# Designing a minibinder against a MerR family transcriptional regulator

The site on this bacterial MerR family transcriptional regulator poses a problem of mixed chemistry. Its helices display aromatic and aliphatic side chains among lysines, arginines and acidic residues. A binder has to cover nonpolar surface while leaving the neighbouring charges either paired or in water.

Target sequence: MKKKDYFTPKEISQITNVSTRTLHYYHEIKLLIPSLVTDNGYRYYSTQDIAKLQTILFLRQLNLSLENIQNYFDKTPSEKNKILEENVSQLVQKRDQLNQMINYLDHHLKNHKNEEINMDKFDDYDIQQQYDKEAEMKYGDTKYYQAFKEQRNTLNKTDKQRTDKEISHQFNQFFDEMNTFLENGHQANDEQVYQHIKELKDILRIQVPNADNEFLECMAHLYQSDERFAKNINKGRNNNLNQFIADAIQAYLQ

Starting binder sequence: SRRRRRRLRRFLKAYDIAMDLFRLLFGPAAASDDVEFSNVEQRIFLLLFAFAYEELEEEEEEEE

This is the structural model for those sequences.
């Protein structure tokens, strides 16, 4: 039996159920480049190209982005194995969650047929555990994730809630005071405004002990450019307050 | 200048790290552009950002 060395996009599509449009896209982004492209632009894929396509499709099944799949091929065998091991762990977790749902439904059909599904049983299915495990897999070895967890773990639940409320109050007080300056016609570089930015720095250092002027500059950029911050700052206040605070921070840093 | 571009890259990378961690800790809906940060969420994001920014700064110093 003769071994076929090259395949057309149509033949690959028949083998893999991947559309020819997808194959052309993978070529366009350089994720899968056919081993042979004729002068007329006809594409021919080798058996090695098929093996790579099978790997791409498998990694797509694991929900890796096309960017992460491109990066995967550039990694060492050890790095590739770590990525695959992490994905196996995620699949096992998903399987266990599905098994819990299957077992619940099977029990319900045997013992509570014609009754409504008891949503209290779905309390054991916690999507947040899945996200927590992903965070640990991605960032568990980083100093920033470890520092965040350490800071949160030094307080019991009640102390966390009280601390969050106290800090939220301090930010609201700061926003309200800055709003009063803005509404009264003060400029971002006024001396009274300058003194209030010093208070912001003190608030930040309660939570970020190493907060310095470079961090304060970063905050100015966040306040003026990130809509999530702007909406919170401006809620019930002047619609320009986020920009006024950013300008005040910039003036303070000069 | 080269220093200003380095600080911008660090800022953007720290922002991406902080946002990805925030999404994982509070769910994808909380990370949407359409959702305002409460004062507590703002604080947690700033904390994640600050820690990531500091580590990236340390890594840059080691590279000389």
């Amino acid at each position: 039996m003769k071994k076929k060395d090259y395949f057309t996009p149509k033949e690959i599509s028949q083998i893999t159920n991947v559309s020819t449009r997808t194959l052309h896209y993978y070529h366009e982004i350089k994720l899968l480049i056919p081993s042979l492209v004729t002068d007329n632009g006809y594409r021919y894929y080798s058996t090695q190209d098929i093996a790579k396509l099978q790997t791409i499709l498998f990694l797509r099944q694991l929900n890796l982005s096309l960017e992460n799949i491109q990066n995967y091929f550039d990694k060492t065998p050890s790095e590739k194995n770590k990525i695959l091991e992490e994905n196996v762990s995620q699949l096992v977790q998903k399987r266990d969650q599905l098994n819990q749902m299957i077992n619940y439904l099977d029990h319900h059909l045997k013992n509570h047929k014609n009754e409504e599904i008891n949503m209290d049983k779905f309390d054991d299915y916690d999507i947040q555990q899945q996200y927590d495990k992903e965070a640990e897999m991605k960032y568990g070895d980083t100093k920033y994730y470890q520092a965040f967890k350490e800071q949160r773990n030094t307080l019991n639940k009640t102390d966390k809630q009280r601390t969050d409320k106290e800090i939220s109050h301090q930010f609201n007080q700061f926003f309200d005071e800055m709003n009063t300056f803005l509404e009264n016609g003060h400029q971002a570089n006024d001396e009274q405004v300058y003194q209030h930015i010093k208070e912001l720095k003190d608030i930040l250092r309660i939570q970020v002990p190493n907060a310095d002027n470079e961090f304060l500059e970063c905050m100015a950029h966040l306040y003026q450019s990130d809509e999530r911050f702007a909406k919170n700052i401006n809620k019930g206040r002047n619609n320009n307050l986020n920009q006024f605070i950013a300008d005040a921070i910039q003036a303070y840093l000069q | 200048s080269r220093r200003r571009r380095r600080r911008l890259r660090r800022f953007l990378k720290a922002y991406d790290i902080a946002m990805d961690l925030f999404r994982l800790l509070f769910g994808p809906a909380a990370a949407s552009d359409d959702v305002e940060f409460s004062n507590v969420e703002q604080r947690i994001f700033l904390l994640l950002f600050a820690f990531a920014y500091e580590e990236l700064e340390e890594e840059e110093e080691e590279e000389e």

The 64-residue binder consisted of two helices joined by a loop, and each candidate was made from the running best and compared with it. Every structure and outcome described here was computed, and none was measured.

## Candidate 1: Y15E

The change Y15E, in the first helix, was predicted to be severely damaging. The tyrosine had rested against target L222 and hydrogen-bonded to target D226 and R228, whereas the glutamate variant could not be placed reliably. Glutamate might seem a good partner for arginine, but it probably gave up useful ring surface while bringing a negative charge near D226.

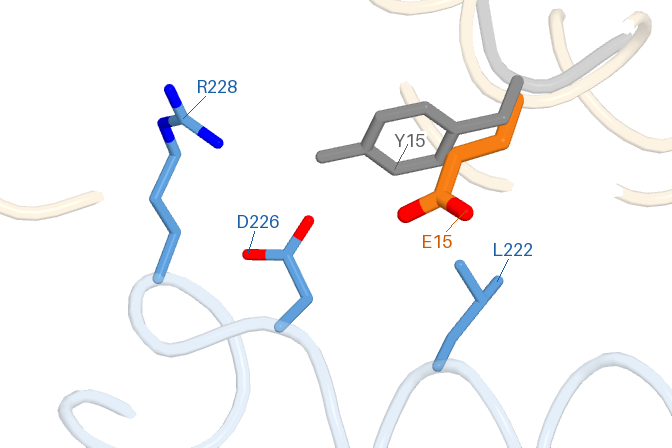
Y15E beside target L222, D226 and R228, overlaid on the earlier pose, with the old side chain gray, the new one orange and target residues blue. In every panel, a dashed line is a polar contact in that particular model; a bond that most other predictions lack is treated as absent in the text.

## Candidate 2: L24E and F45M

Combining L24E in the first helix with F45M in the second gave a candidate that ranked lower. Binder L24 had lain against target E134, A135 and Y139, with a backbone hydrogen bond to Q128, and binder F45 had met target F229. No dependable complex emerged. Charge repulsion near E134 or the loss of an aromatic contact could have been responsible, and this pair could not separate them.

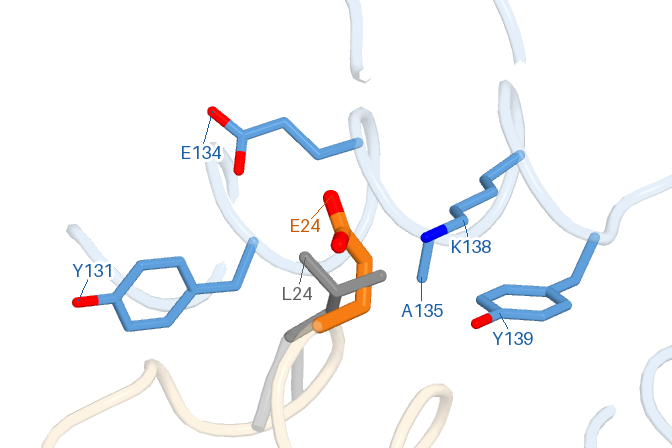
L24E with target Y131, E134, A135, K138 and Y139.

## Candidate 3: E54S

E54S, late in the second helix, was predicted to be tolerated and ranked about level. The glutamate had hydrogen-bonded to target N210, which the shorter serine only grazed, and binder A50 lost contact with target V208. The hydrogen bond apparently contributed little, perhaps because water could replace it. The starting design remained the running best.

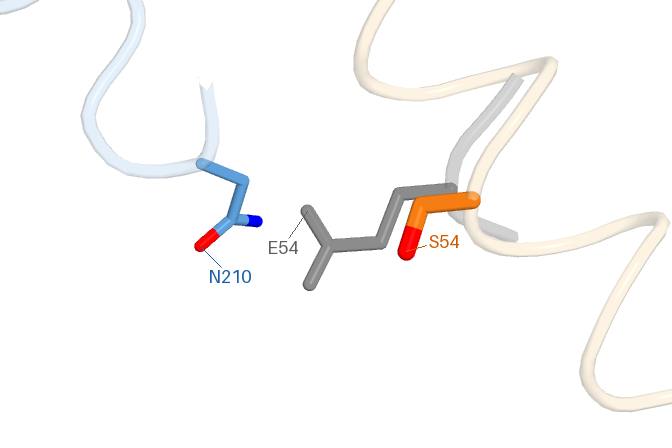
E54S with target N210.

## Candidate 4: F37L

With F37L in the connecting loop, the design ranked lower. The phenylalanine had nestled against target R228 and F229, its backbone hydrogen-bonded to that of R228. The leucine variant had no trustworthy placement. Leucine offers the same backbone groups, so the broad, flat ring was probably what helped seat the loop.

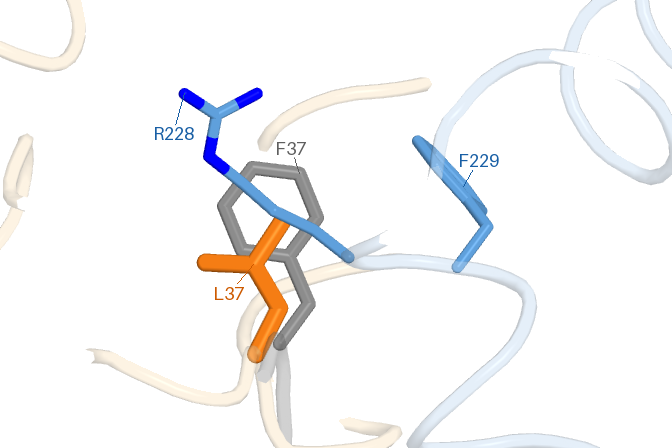
F37L overlaid on the earlier pose, with target R228 and F229.

## Candidate 5: Q42M and L46V

The second-helix changes Q42M and L46V were together predicted to be advantageous. Methionine kept the glutamine's contact with target F229 and also reached N232, while valine touched target F215, M219 and F229 just as leucine had. Elsewhere, binder R7 gained a salt bridge to target E217, and binder L24 met target Y131. Binder Y15 and D33 lost their polar links to target R228, as did the backbone of binder L25 to target Q128.

A flexible, nonpolar methionine plausibly suited these aromatic surroundings better than an amide, although neither change was tested alone. Both were carried forward in the new running best.

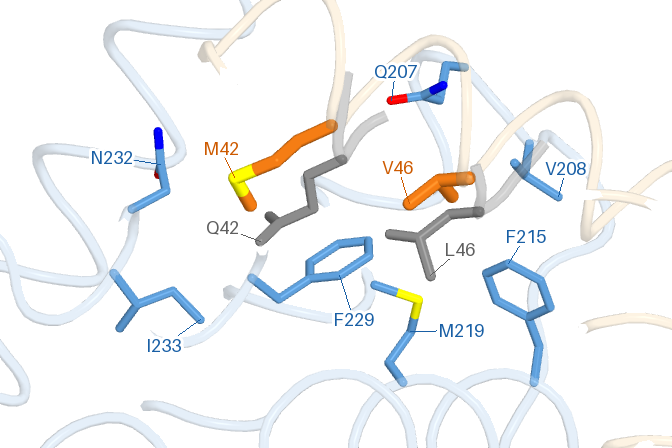
Q42M and L46V among target residues including F215, M219, F229 and N232.

## Candidate 6: M19L

M19L, in the first helix, ranked far higher. Methionine had leaned on target R228, and leucine hardly reached it, so the direct contact did not explain the gain. Around R228, however, the hydrogen bond from binder Y15, the salt bridge from binder D33 and the backbone hydrogen bond from binder F37 all returned. The shorter, helix-favoring leucine may have left the arginine room to meet these partners. M19L joined Q42M and L46V in the running best.

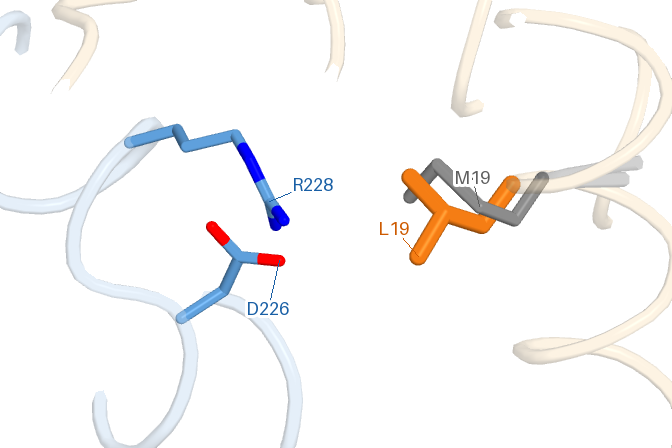
M19L with target D226 and R228.

## Candidate 7: L21R

Introducing L21R into the first helix was predicted to be highly damaging. Leucine had sat among the rings of target Y139, Y144 and F148, and with arginine no convincing complex was found. Although arginine can stack on aromatic rings, burying its charge here probably cost more than stacking could repay.

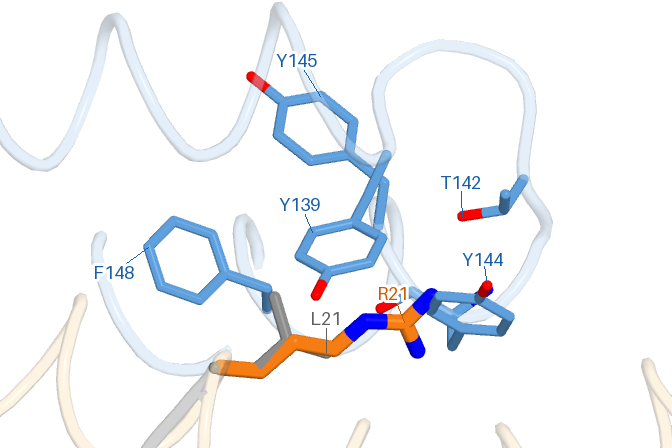
L21R overlaid on the earlier pose, with target Y139, T142, Y144, Y145 and F148.

## Candidate 8: E55Q

The candidate carrying E55Q, in the second helix, ranked far lower. Glutamate had fitted against target T142, K143 and Y144 and hydrogen-bonded to the K143 backbone. The variant's position on the target was uncertain. Since glutamine has nearly the same shape, the charge was the likely requirement: a carboxylate is a strong acceptor for a backbone NH and also complements a nearby lysine.

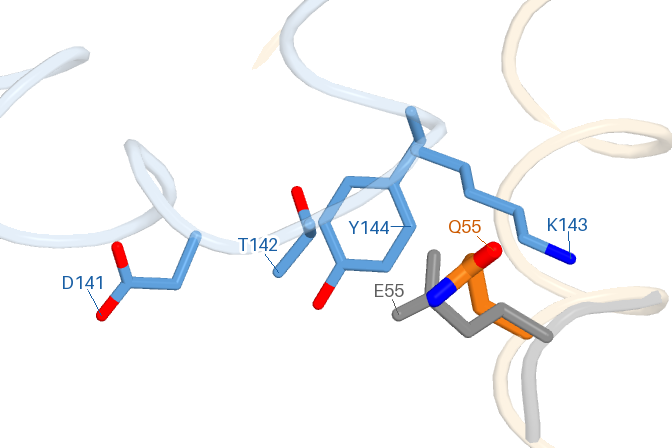
E55Q overlaid on the earlier pose, with target D141, T142, K143 and Y144.

## Candidate 9: F11Y

F11Y, in the first helix, was predicted to be tolerated, with no clear shift in rank. Tyrosine preserved the ring's contacts with target C218 and H221, touched L222 and hydrogen-bonded to its backbone. Binder F49 also reached target M219. The new bond may only have repaid the cost of taking the hydroxyl out of water, and the running best kept F11.

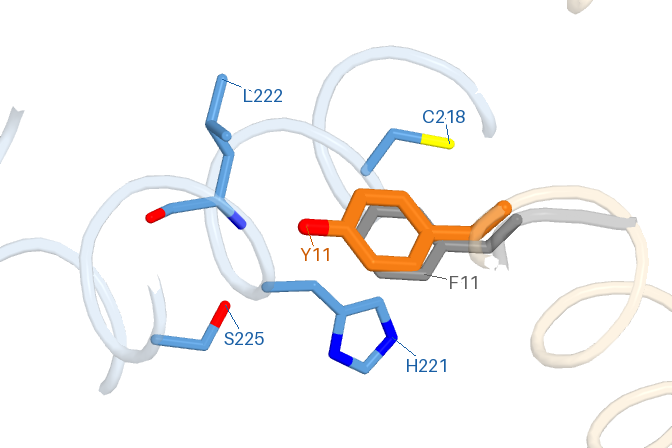
F11Y with target C218, H221, L222 and S225.

## Candidate 10: D33P and F51S

Together, D33P in the loop and F51S in the second helix ranked much lower. Proline gave up the aspartate's salt bridge to target R228 and scarcely met that residue. Serine exchanged the ring's contacts with target Y144 and A147 for a hydrogen bond to T142, and binder E58 lost its salt bridge to target K143. From this candidate alone, either change could have been at fault.

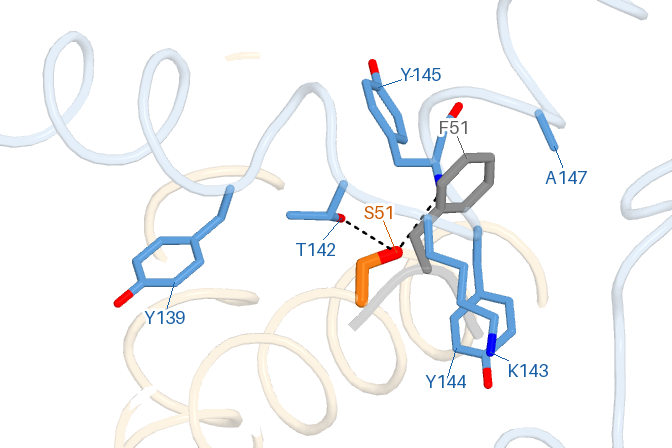
F51S among target residues including T142, K143, Y144 and A147.

## Candidate 11: F51S

On its own, F51S was predicted to be severely damaging. In place of a ring against target Y144 and A147, serine touched T142 and hydrogen-bonded to the Y145 backbone. The binder shifted, gaining hydrogen bonds from its N39 to target S168 and N172, while its R7 and R10 parted from target E214 and its F11 from target C218. This change was therefore enough for a large drop without D33P, which suggested that the ring helped hold the whole binder in register.

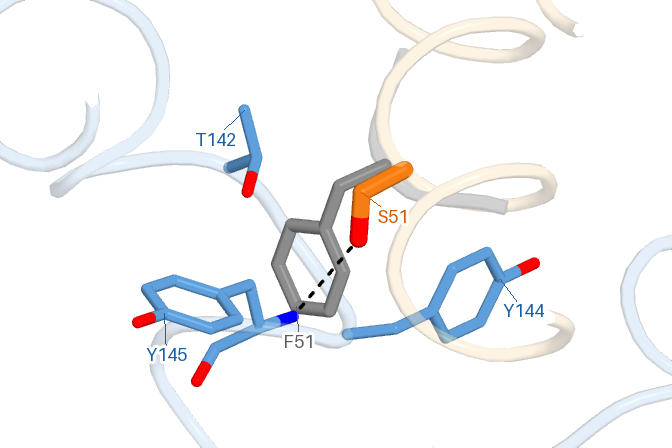
F51S with target T142, Y144 and Y145, the old binder overlaid on the new pose.

## Candidate 12: S32R and L48F

Pairing S32R in the loop with L48F in the second helix left the design ranked far lower. Serine had only brushed target R228, while leucine had fitted against target A147 and F148. The prediction settled on no reliable arrangement. The new arginine may have repelled R228, or the larger ring may have crowded its neighbours, but neither effect was isolated.

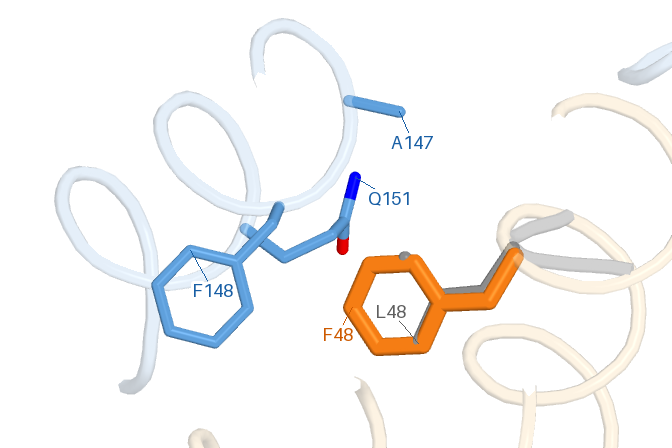
L48F overlaid on the earlier pose, with target A147, F148 and Q151.

## Candidate 13: L24R and L25R

The adjacent changes L24R and L25R, near the end of the first helix, were predicted to be strongly damaging. Binder L24 had covered target Y131, E134, A135 and F148, and binder L25 had met target F148, Q151 and R152. No credible pose remained. Any attraction to E134 was probably outweighed by placing charges around F148 and near R152, though each change's share was unknown.

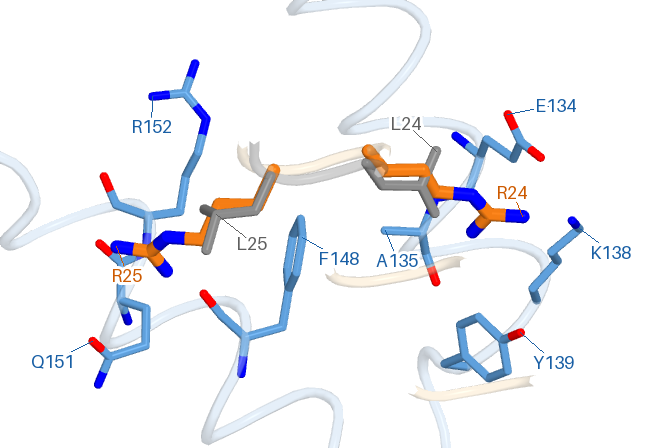
L24R and L25R overlaid on the earlier pose, with target residues including E134, A135, F148, Q151 and R152.

## Candidate 14: F26W

F26W, at the end of the first helix, ranked lower. Phenylalanine had touched target L155, and tryptophan extended to F148 and R152 as well. Binder L8, K13 and D16 picked up contacts with target I29, E67 and S65, outside the main site, while binder Y15 no longer rested on target D226. These contacts did not clearly explain the decline, but they showed that touching more of the target need not improve a design.

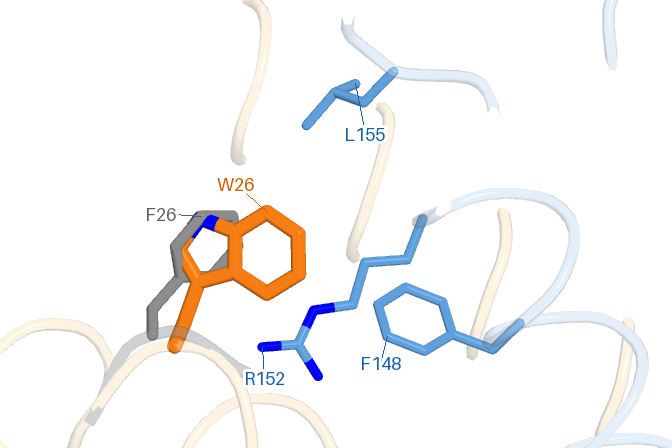
F26W with target F148, R152 and L155, the old binder overlaid on the new pose.

## Candidate 15: F11Y and I44Y

When F11Y was combined with I44Y in the second helix, the result ranked far lower. Binder F11 had adjoined target C218 and H221, and binder I44 had lain against target Q151. The variant could not be positioned with confidence. Because F11Y alone had been tolerated, suspicion fell on the bulkier side chain at position 44, although an effect of the combination remained possible.

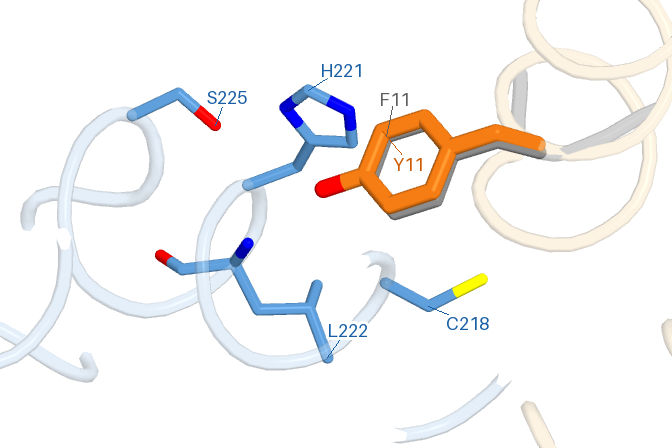
F11Y overlaid on the earlier pose, with target C218, H221, L222 and S225.

## Candidate 16: D20N

The first-helix change D20N was predicted to be very damaging. Aspartate had formed a salt bridge with target K138 and a hydrogen bond with Y139, despite lying near the like-charged E134. Asparagine kept only a glancing contact with Y139. Pairing with the lysine and tyrosine apparently mattered much more than relief from repulsion.

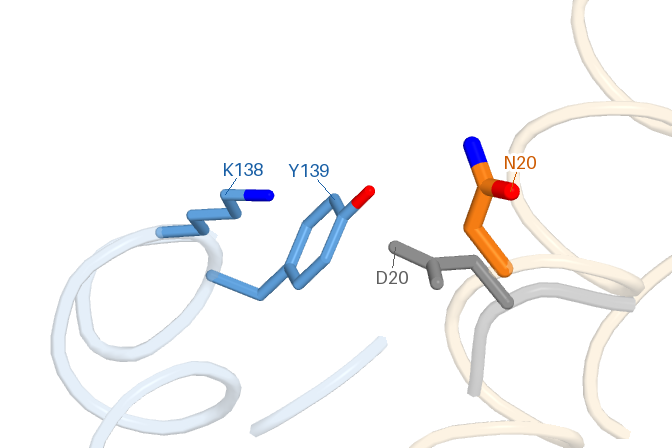
D20N with target K138 and Y139.

## Candidate 17: L24E

Made alone, L24E ranked far lower. Leucine had contacted target Y131, E134, A135 and F148, with its backbone bonded to Q128, but glutamate found no consistent partner. The binder moved: its L47 reached target F148, while its I17 left target Y144 and its D20 lost the bonds to target K138 and Y139. As arginine here had also been part of a lower-ranked candidate, a need for nonpolar surface was a more general explanation than repulsion from E134 alone.

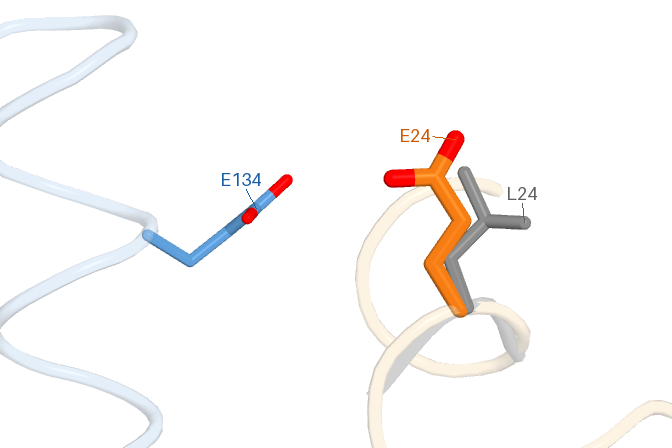
L24E with target E134, the old binder overlaid on the new pose.

## The final design

The overall best was candidate 6, which carried M19L, Q42M and L46V and ranked far higher than the start, with a confidently predicted interface.

Final binder sequence: SRRRRRRLRRFLKAYDIALDLFRLLFGPAAASDDVEFSNVEMRIFVLLFAFAYEELEEEEEEEE

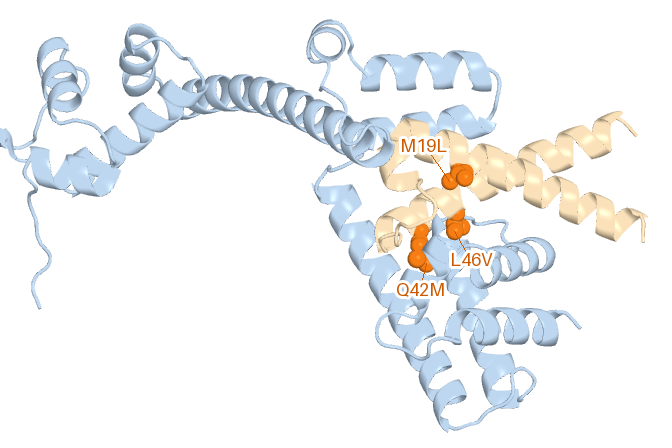
The whole final complex, with the target pale blue, the binder pale orange and the side chains from M19L, Q42M and L46V as orange spheres.

## What this target wants from a binder

The predictions favored nonpolar side chains over two regions of the target. Binder L21, L24 and F51 covered the aromatic surface around target Y139, Y144 and F148, flanked by binder L25 and L48. Around target F215, L222 and F229, the favored design had aromatic rings at binder positions 15 and 37, together with the M42 and V46 pair.

Among polar contacts, the predictions favored carboxylates at binder positions 20 and 55, facing target K138 and the K143 backbone. They also preferred leucine to methionine at binder position 19, with target R228 held by binder Y15, D33 and the F37 backbone. Serine at binder position 54 and tyrosine at 11 were tolerated without benefit.

The changes to avoid, by these predictions, were adding charge at binder positions 21 or 24, turning the acids at 20 or 55 into amides, removing the rings at 15, 37 or 51, and enlarging F26 to tryptophan. Extra bulk at 44 and 48 was also suspect, though it was tested only alongside other changes.